Mutating an antibody Fv against a cupin domain protein

The target is a cupin domain-containing protein from Salinimicrobium: MLVKEIISELPTATKILVRKFEQEAGSHVLAIGLNKDVILKEHKSDIPARILVIKGAVTYIAGEKRTRLELFDEHIIPVGEYHAVQPHEDSIFLVIKK

The starting antibody Fv is: VH: QVQLQESGPGLVKPSETLSLTCTVSGFSMSDYDLHWVRQAPGKGLEWLGVIQGLTKTYYNTPFTSRLTISVDTSKNQFSLKLSSVTAADTAVYYCARDNPSGIQHWGQGTLVTVSS VL: EIVLTQSPDFQSVTPKEKVTITCRASQSVGHYLHWYQQKPDQSPKLLIKHYDALESGIPSRFSGSGSGTDFTLTINSLEAEDAATYYCQQDEDDLLTFGQGTKLEIK

The two are predicted to dock like this:
Amino acid sequence: MLVKEIISELPTATKILVRKFEQEAGSHVLAIGLNKDVILKEHKSDIPARILVIKGAVTYIAGEKRTRLELFDEHIIPVGEYHAVQPHEDSIFLVIKK
Amino acid sequence: QVQLQESGPGLVKPSETLSLTCTVSGFSMSDYDLHWVRQAPGKGLEWLGVIQGLTKTYYNTPFTSRLTISVDTSKNQFSLKLSSVTAADTAVYYCARDNPSGIQHWGQGTLVTVSS
Amino acid sequence: EIVLTQSPDFQSVTPKEKVTITCRASQSVGHYLHWYQQKPDQSPKLLIKHYDALESGIPSRFSGSGSGTDFTLTINSLEAEDAATYYCQQDEDDLLTFGQGTKLEIK
């Protein structure tokens, strides 16, 4: 139960929590958990991806743009765009890669 | 539009507390990391500390016993207090904001001299 | 504490020449290495973040390279206005550090 494992670890996590749903030819879906005090630090993706919030709320940060994502909101992650994800509470989102 | 401005006394006596305020505009302080950095005359940049999300502080190791960074959201200000100063604390003090990596926005700096 | 050591401390340079400044970290900082320019009596200015990403408005003669522990700032054709002190800075962890600086002067 990948997401349930993240939920159980989330209150005490000091680093990002990552679980993979698929492993052949690379991951297609990742589940990422962020404790409220843990940021997903700024980085970029080499392939197109989509973020989908399944618990809590986060802000997607790209340059000066900040996009608040509530529960079940989605956001496209363009190739090469530096971004960070700041949680507002203990949060879980999916990263769906193509 | 994003602006940071340091203010405070330019002269502080040894053993007293150096107190500076940074007034900000053009952004919400709760959304950014807010830093203090200093530079002694003719020397390099020295990071002092940060306040993240208005509450979480990290201080550079030499300053952990003397440094306090705090926020007053009603005034759009965050502040530096450095206790027990000596001549070695004479420097230009900068407040700054990162985004969220790399410090892109800096105040103009204010010189504080520690002298009798 | 992650110590950043720049080389050289000082360099006297001729316009139009290629200039290289290095920054070595005491442990890996991944890609969390940034470069700043500071002219006399001015605040630092972010030039490059994540070792190779030029900030908006920075001339293309500036470039960065490296990874992990060894990083380089390059100015391909030096202009007189590039006379300044250059700093590297890391934010891999919550305790930020700056390199000691490299001062460039025009001959």

Residues are numbered sequentially along each chain. The prefixes H: and L: mark the antibody's heavy and light chains, and target residues have no prefix. All structures and effects on binding are computed estimates, untested by experiment.

The site combines a charged loop bearing Lys41 and Glu42 with strands bearing Ile61 and Arg66. Initially, the light chain holds the loop and Tyr82, CDR-H1 meets Arg66, and CDR-H3 touches Glu42, Ile61 and Glu64.

Step 1 makes H:L54N/P100F. H:Leu54 in CDR-H2 has no stable contact, while H:Pro100 in CDR-H3 rests against Glu42 and Ile61. The pair is expected to help and becomes the current lead. H:Phe100 lies against Ile39, Ile61, Ala84 and Gln86 and forms a backbone-to-backbone hydrogen bond with Glu42, while H:Ser30 gains a bond to Gln86. Since H:Asn54 makes no lasting contact, phenylalanine is the likelier cause, though this step cannot separate them.

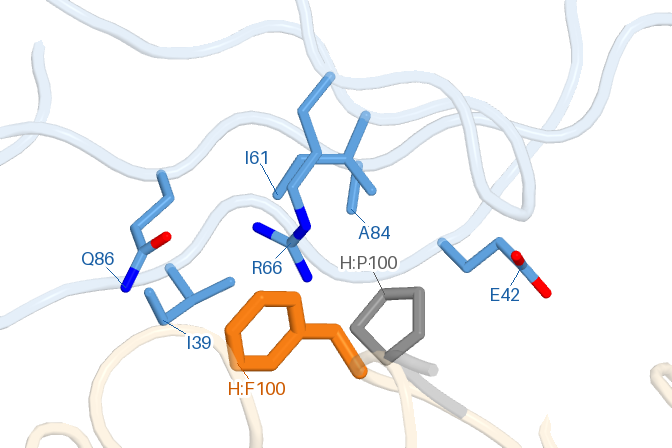
H:P100F is shown among Ile39, Glu42, Ile61 and Gln86, with the old side chain gray, the new one orange and target residues blue. Each close-up shows one of several predicted models, with close polar atoms joined by dashes; only those that persist from model to model count as bonds in the text.

Step 2 tries L:H50L/D91E. L:His50 in CDR-L2 hydrogen-bonds to Glu42 and touches Tyr82, and the backbone of L:Asp91 in CDR-L3 bonds to Lys41. The predicted effect is strongly negative. The complex cannot be modeled reliably, so the new contacts are unknown, though a leucine side chain cannot replace histidine's hydrogen bond.

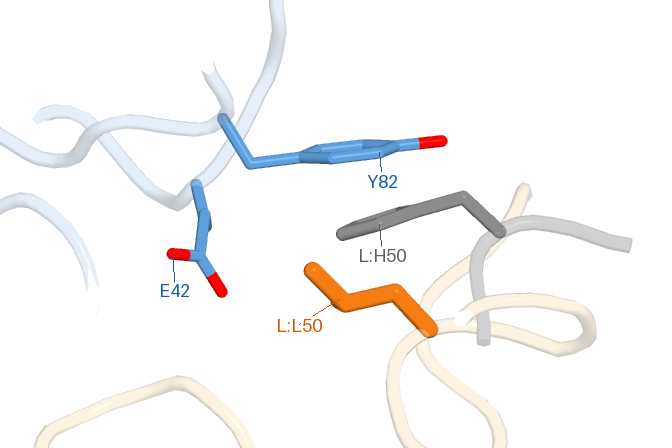
L:H50L is shown beside Glu42 and Tyr82.

Step 3 makes H:S101G/G102P in CDR-H3, where the serine grazes Glu42 and the glycine has no consistent partner. The predicted effect is positive, and both mutations are kept. The new residues only brush Glu42, but framework residue L:Lys49 now reaches Tyr82. Direct contacts explain little here, and the pair may instead favor a suitable loop shape.

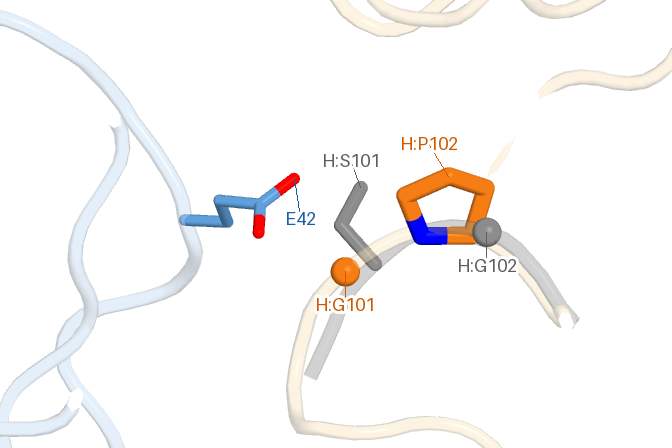
H:S101G/G102P is shown with Glu42.

In step 4, L:H50R alone replaces the histidine that meets Glu42 and Tyr82. It is expected to hurt greatly. Arginine bonds to the Glu42 backbone and touches His43 and Tyr82, while L:Tyr32 and L:Glu92 lose Lys41. The longer side chain probably unsettles the light chain's hold on this loop.

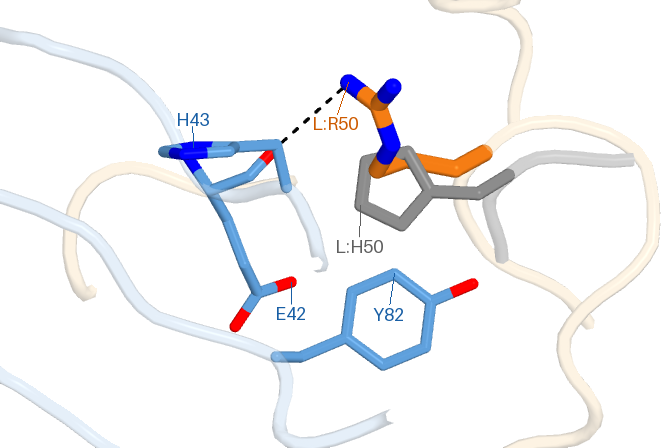
L:H50R appears with Glu42, His43 and Tyr82.

Step 5 combines H:P102L with L:E92R. The proline skims Glu42, and the CDR-L3 glutamate bonds to Lys41 through its backbone. A large negative effect is predicted. Both replacements make only glancing contact, and L:Tyr32 loses Lys41, although L:Asp93 gains a bond to it. Charge repulsion near Lys41, a looser CDR-H3 or both could be responsible.

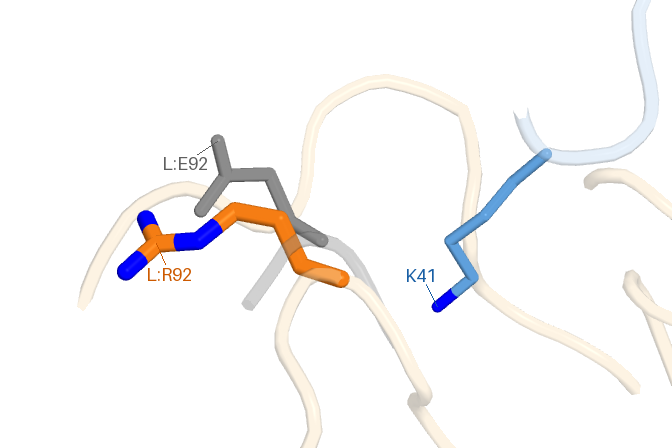
L:E92R is shown beside Lys41.

Step 6 pairs H:F100M with L:Y32W, changing the ring on the Ile39 and Ile61 patch and the CDR-L1 tyrosine against Lys41. This is expected to hurt. Methionine keeps the Glu42 backbone bond but loses Ile61 and Gln86, while tryptophan touches Lys41 and Glu42. Poorer coverage of the patch is plausible, but tryptophan's bulk may contribute.

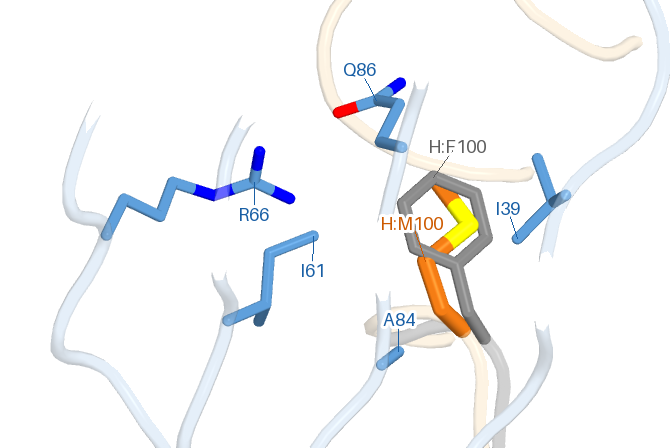
H:F100M appears among Ile39, Ile61, Ala84 and Gln86.

Step 7, L:Y32D/D91E, alters two residues that contact Lys41. Predicted binding is about unchanged. Neither replacement holds the target, but H:Asp33 and L:Asp94 form salt bridges with Lys41, which apparently compensate. The tolerance of L:D91E here also points toward L:H50L as the problem in step 2.

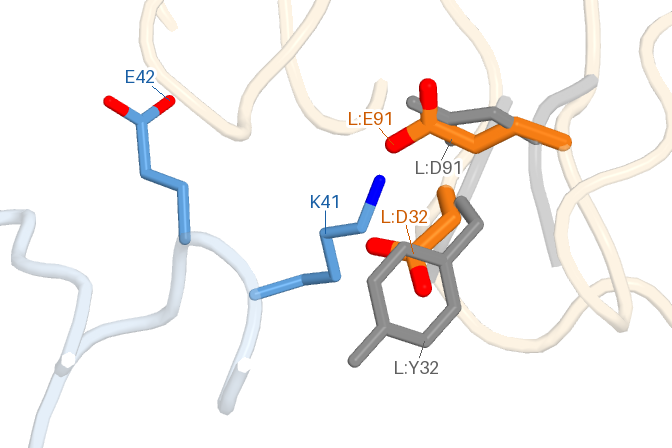
L:Y32D/D91E is shown with Lys41 and Glu42.

Step 8 makes H:F100V, replacing the ring that spans Ile39, Ile61, Ala84 and Gln86. The predicted effect is sharply negative. Valine retains the first three contacts but loses Gln86 and the Glu42 backbone bond, and H:Ser30 also releases Gln86. Hydrophobicity alone seems insufficient when the side chain is short and branched.

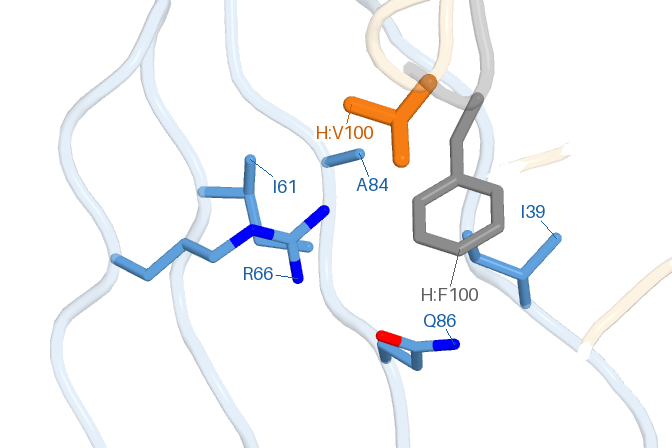
H:F100V is shown among Ile39, Ile61, Ala84 and Gln86.

Step 9 introduces H:S30N in CDR-H1, where the serine's backbone bonds to Gln86. The predicted effect is neutral. Asparagine keeps the bond, as is reasonable for a contact made by the main chain.

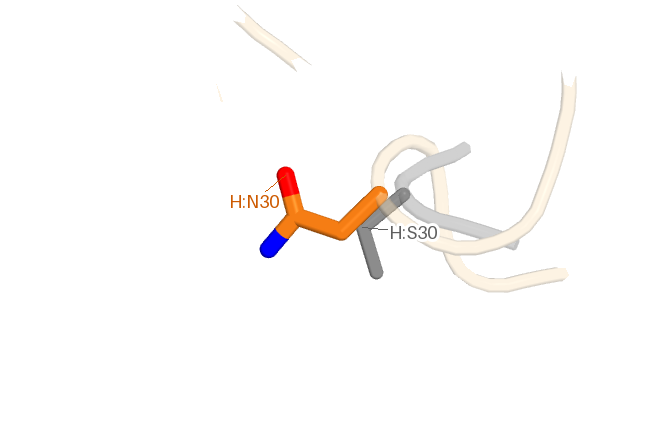
H:S30N is shown with no target residue near enough to draw.

Step 10 joins H:F100H with L:Y32K, again changing the rings on the Ile39 patch and Lys41. It is expected neither to help nor to hurt. Histidine keeps Ile39, Gln86 and the Glu42 backbone bond, and adds a hydrogen bond to Gln86. L:Lys32 bonds to the Glu42 backbone. These polar gains may offset lost contacts with Ile61, Ala84 and Lys41.

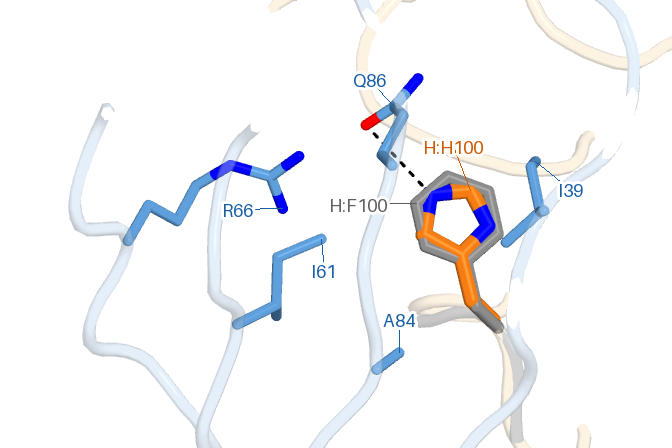
H:F100H appears with Ile39, Ile61, Ala84 and Gln86.

Step 11 combines H:G101E, at the edge of Glu42, with L:Y32G, which removes the ring against Lys41. The pair is expected to hurt severely. No dependable arrangement of the complex emerges, so repulsion between the new glutamate and Glu42 is only a possibility.

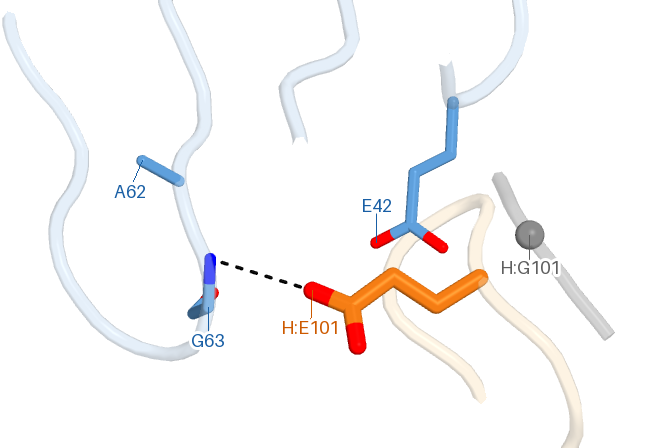
H:G101E is shown near Glu42, Ala62 and Gly63.

Step 12 makes H:Q52R at a CDR-H2 glutamine with no stable target contact. The predicted effect is positive, and the mutation joins the current lead. Arginine bonds to the Asp37 backbone and lies against Ile39. H:Lys56 also reaches Asp37, while Lys41 trades its bond to L:Glu92 for one to L:Asp93 and a salt bridge with L:Asp94. The wider interface apparently outweighs placing a positive charge near Lys41.

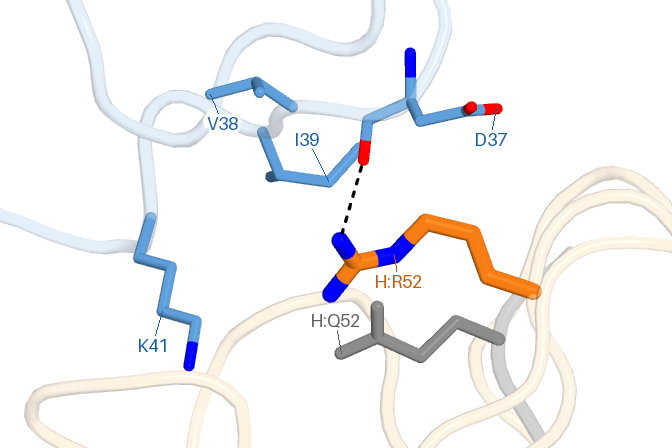
H:Q52R appears with Asp37, Val38, Ile39 and Lys41.

Step 13 tries H:D31S/P102N. H:Asp31 in CDR-H1 meets Arg66 through packing and a backbone bond, while H:Pro102 brushes Glu42. Little change is predicted. Serine keeps only the backbone bond, and asparagine bonds to Glu42, perhaps balancing losses that include the bond from H:Asn99 to Gly63.

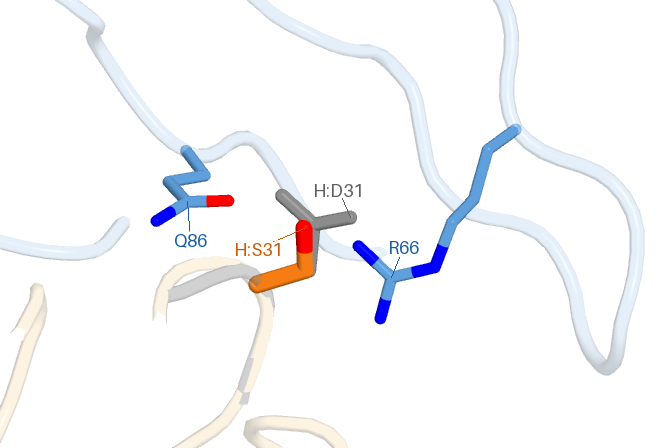
H:D31S is shown with Arg66 and Gln86.

Step 14, L:A53S, changes a CDR-L2 alanine resting on Tyr82. Expected binding stays about level. Serine preserves the contact and adds a hydrogen bond to Tyr82, which may merely repay the cost of taking its hydroxyl out of water.

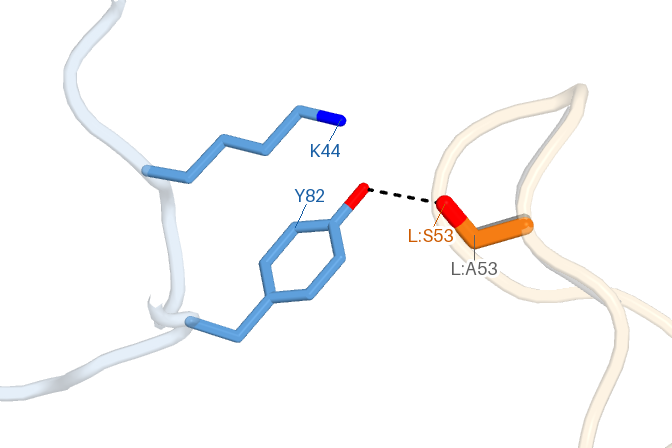
L:A53S appears beside Lys44 and Tyr82.

Step 15 makes the reversion H:F100P, where phenylalanine now touches Ile39, Ile61 and Gln86 and bonds to Glu42. This is expected to hurt greatly. Proline touches only Ile61, and H:Arg52 loses Ile39. Proline has neither a broad aromatic face nor a backbone NH to donate, and this isolated change supports crediting phenylalanine in step 1.

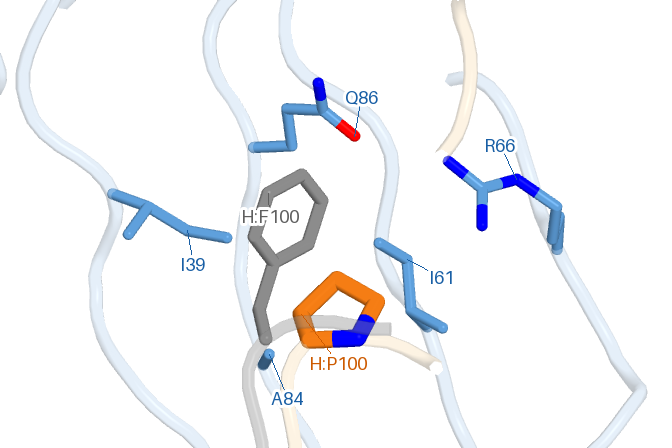
H:F100P is shown among Ile39, Ile61, Ala84 and Gln86.

Step 16 tests H:S30D/Y32V in CDR-H1, whose serine bonds to Gln86 and whose tyrosine leans on Arg66. The predicted effect is roughly neutral. Aspartate keeps the backbone bond, while valine scarcely reaches Arg66. New links from H:Arg97 and H:Asn99 to Glu64 may offset the loss of the H:Arg52 bond to Asp37 and the L:Asp94 salt bridge.

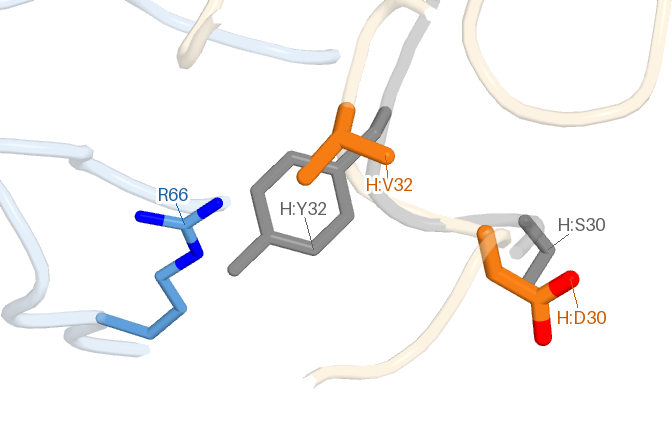
H:S30D/Y32V is shown with Arg66.

Step 17 makes H:N99L in CDR-H3, where asparagine bonds to the Gly63 backbone. The predicted effect is negative. Leucine settles against Ile61 instead, and H:Asp31 loses its bond to Arg66. The added nonpolar contact seems a poor exchange for two hydrogen bonds.

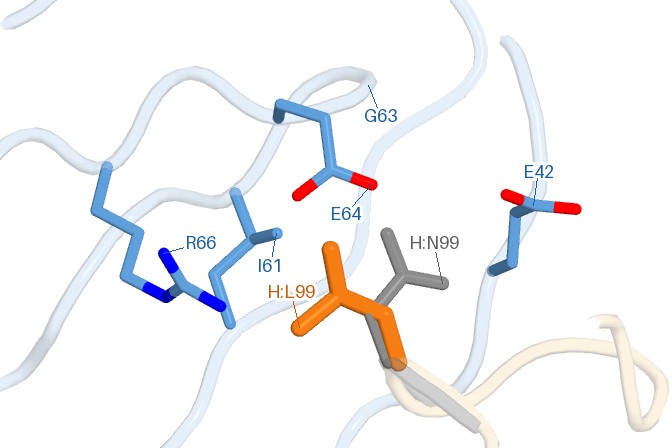
H:N99L appears with Ile61, Gly63, Glu64 and Arg66.

The best design is the lead from step 12, carrying H:Q52R/L54N/P100F/S101G/G102P and an unchanged light chain. Its interface is modeled with confidence, and it is predicted to bind far better than the start: VH: QVQLQESGPGLVKPSETLSLTCTVSGFSMSDYDLHWVRQAPGKGLEWLGVIRGNTKTYYNTPFTSRLTISVDTSKNQFSLKLSSVTAADTAVYYCARDNFGPIQHWGQGTLVTVSS VL: EIVLTQSPDFQSVTPKEKVTITCRASQSVGHYLHWYQQKPDQSPKLLIKHYDALESGIPSRFSGSGSGTDFTLTINSLEAEDAATYYCQQDEDDLLTFGQGTKLEIK

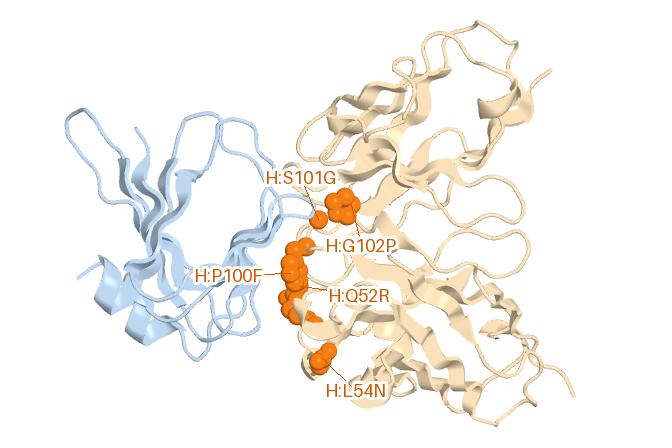
The final complex is shown with the target pale blue, the antibody pale orange and the mutated side chains as orange spheres.

Against this target, the predictions favor a flat ring at H:100 that reaches Ile39 and Gln86 while the backbone pairs with Glu42. Phenylalanine does this, and histidine is comparable alongside L:Y32K. They also favor arginine at H:52 to reach Asp37 and Ile39, a hydrogen-bonding asparagine at H:99, and the H:Gly101 and H:Pro102 pair. On the light chain, they favor keeping L:Lys49 and L:His50 against Glu42 and Tyr82, with an acidic CDR-L3 around Lys41. CDR-H1 and L:53 tolerate the changes tried.

The predictions argue against valine or proline at H:100, leucine at H:99 and arginine at L:50. Less certainly, since the evidence comes from paired mutations, they also discourage leucine at L:50, glutamate at H:101 and arginine at L:92.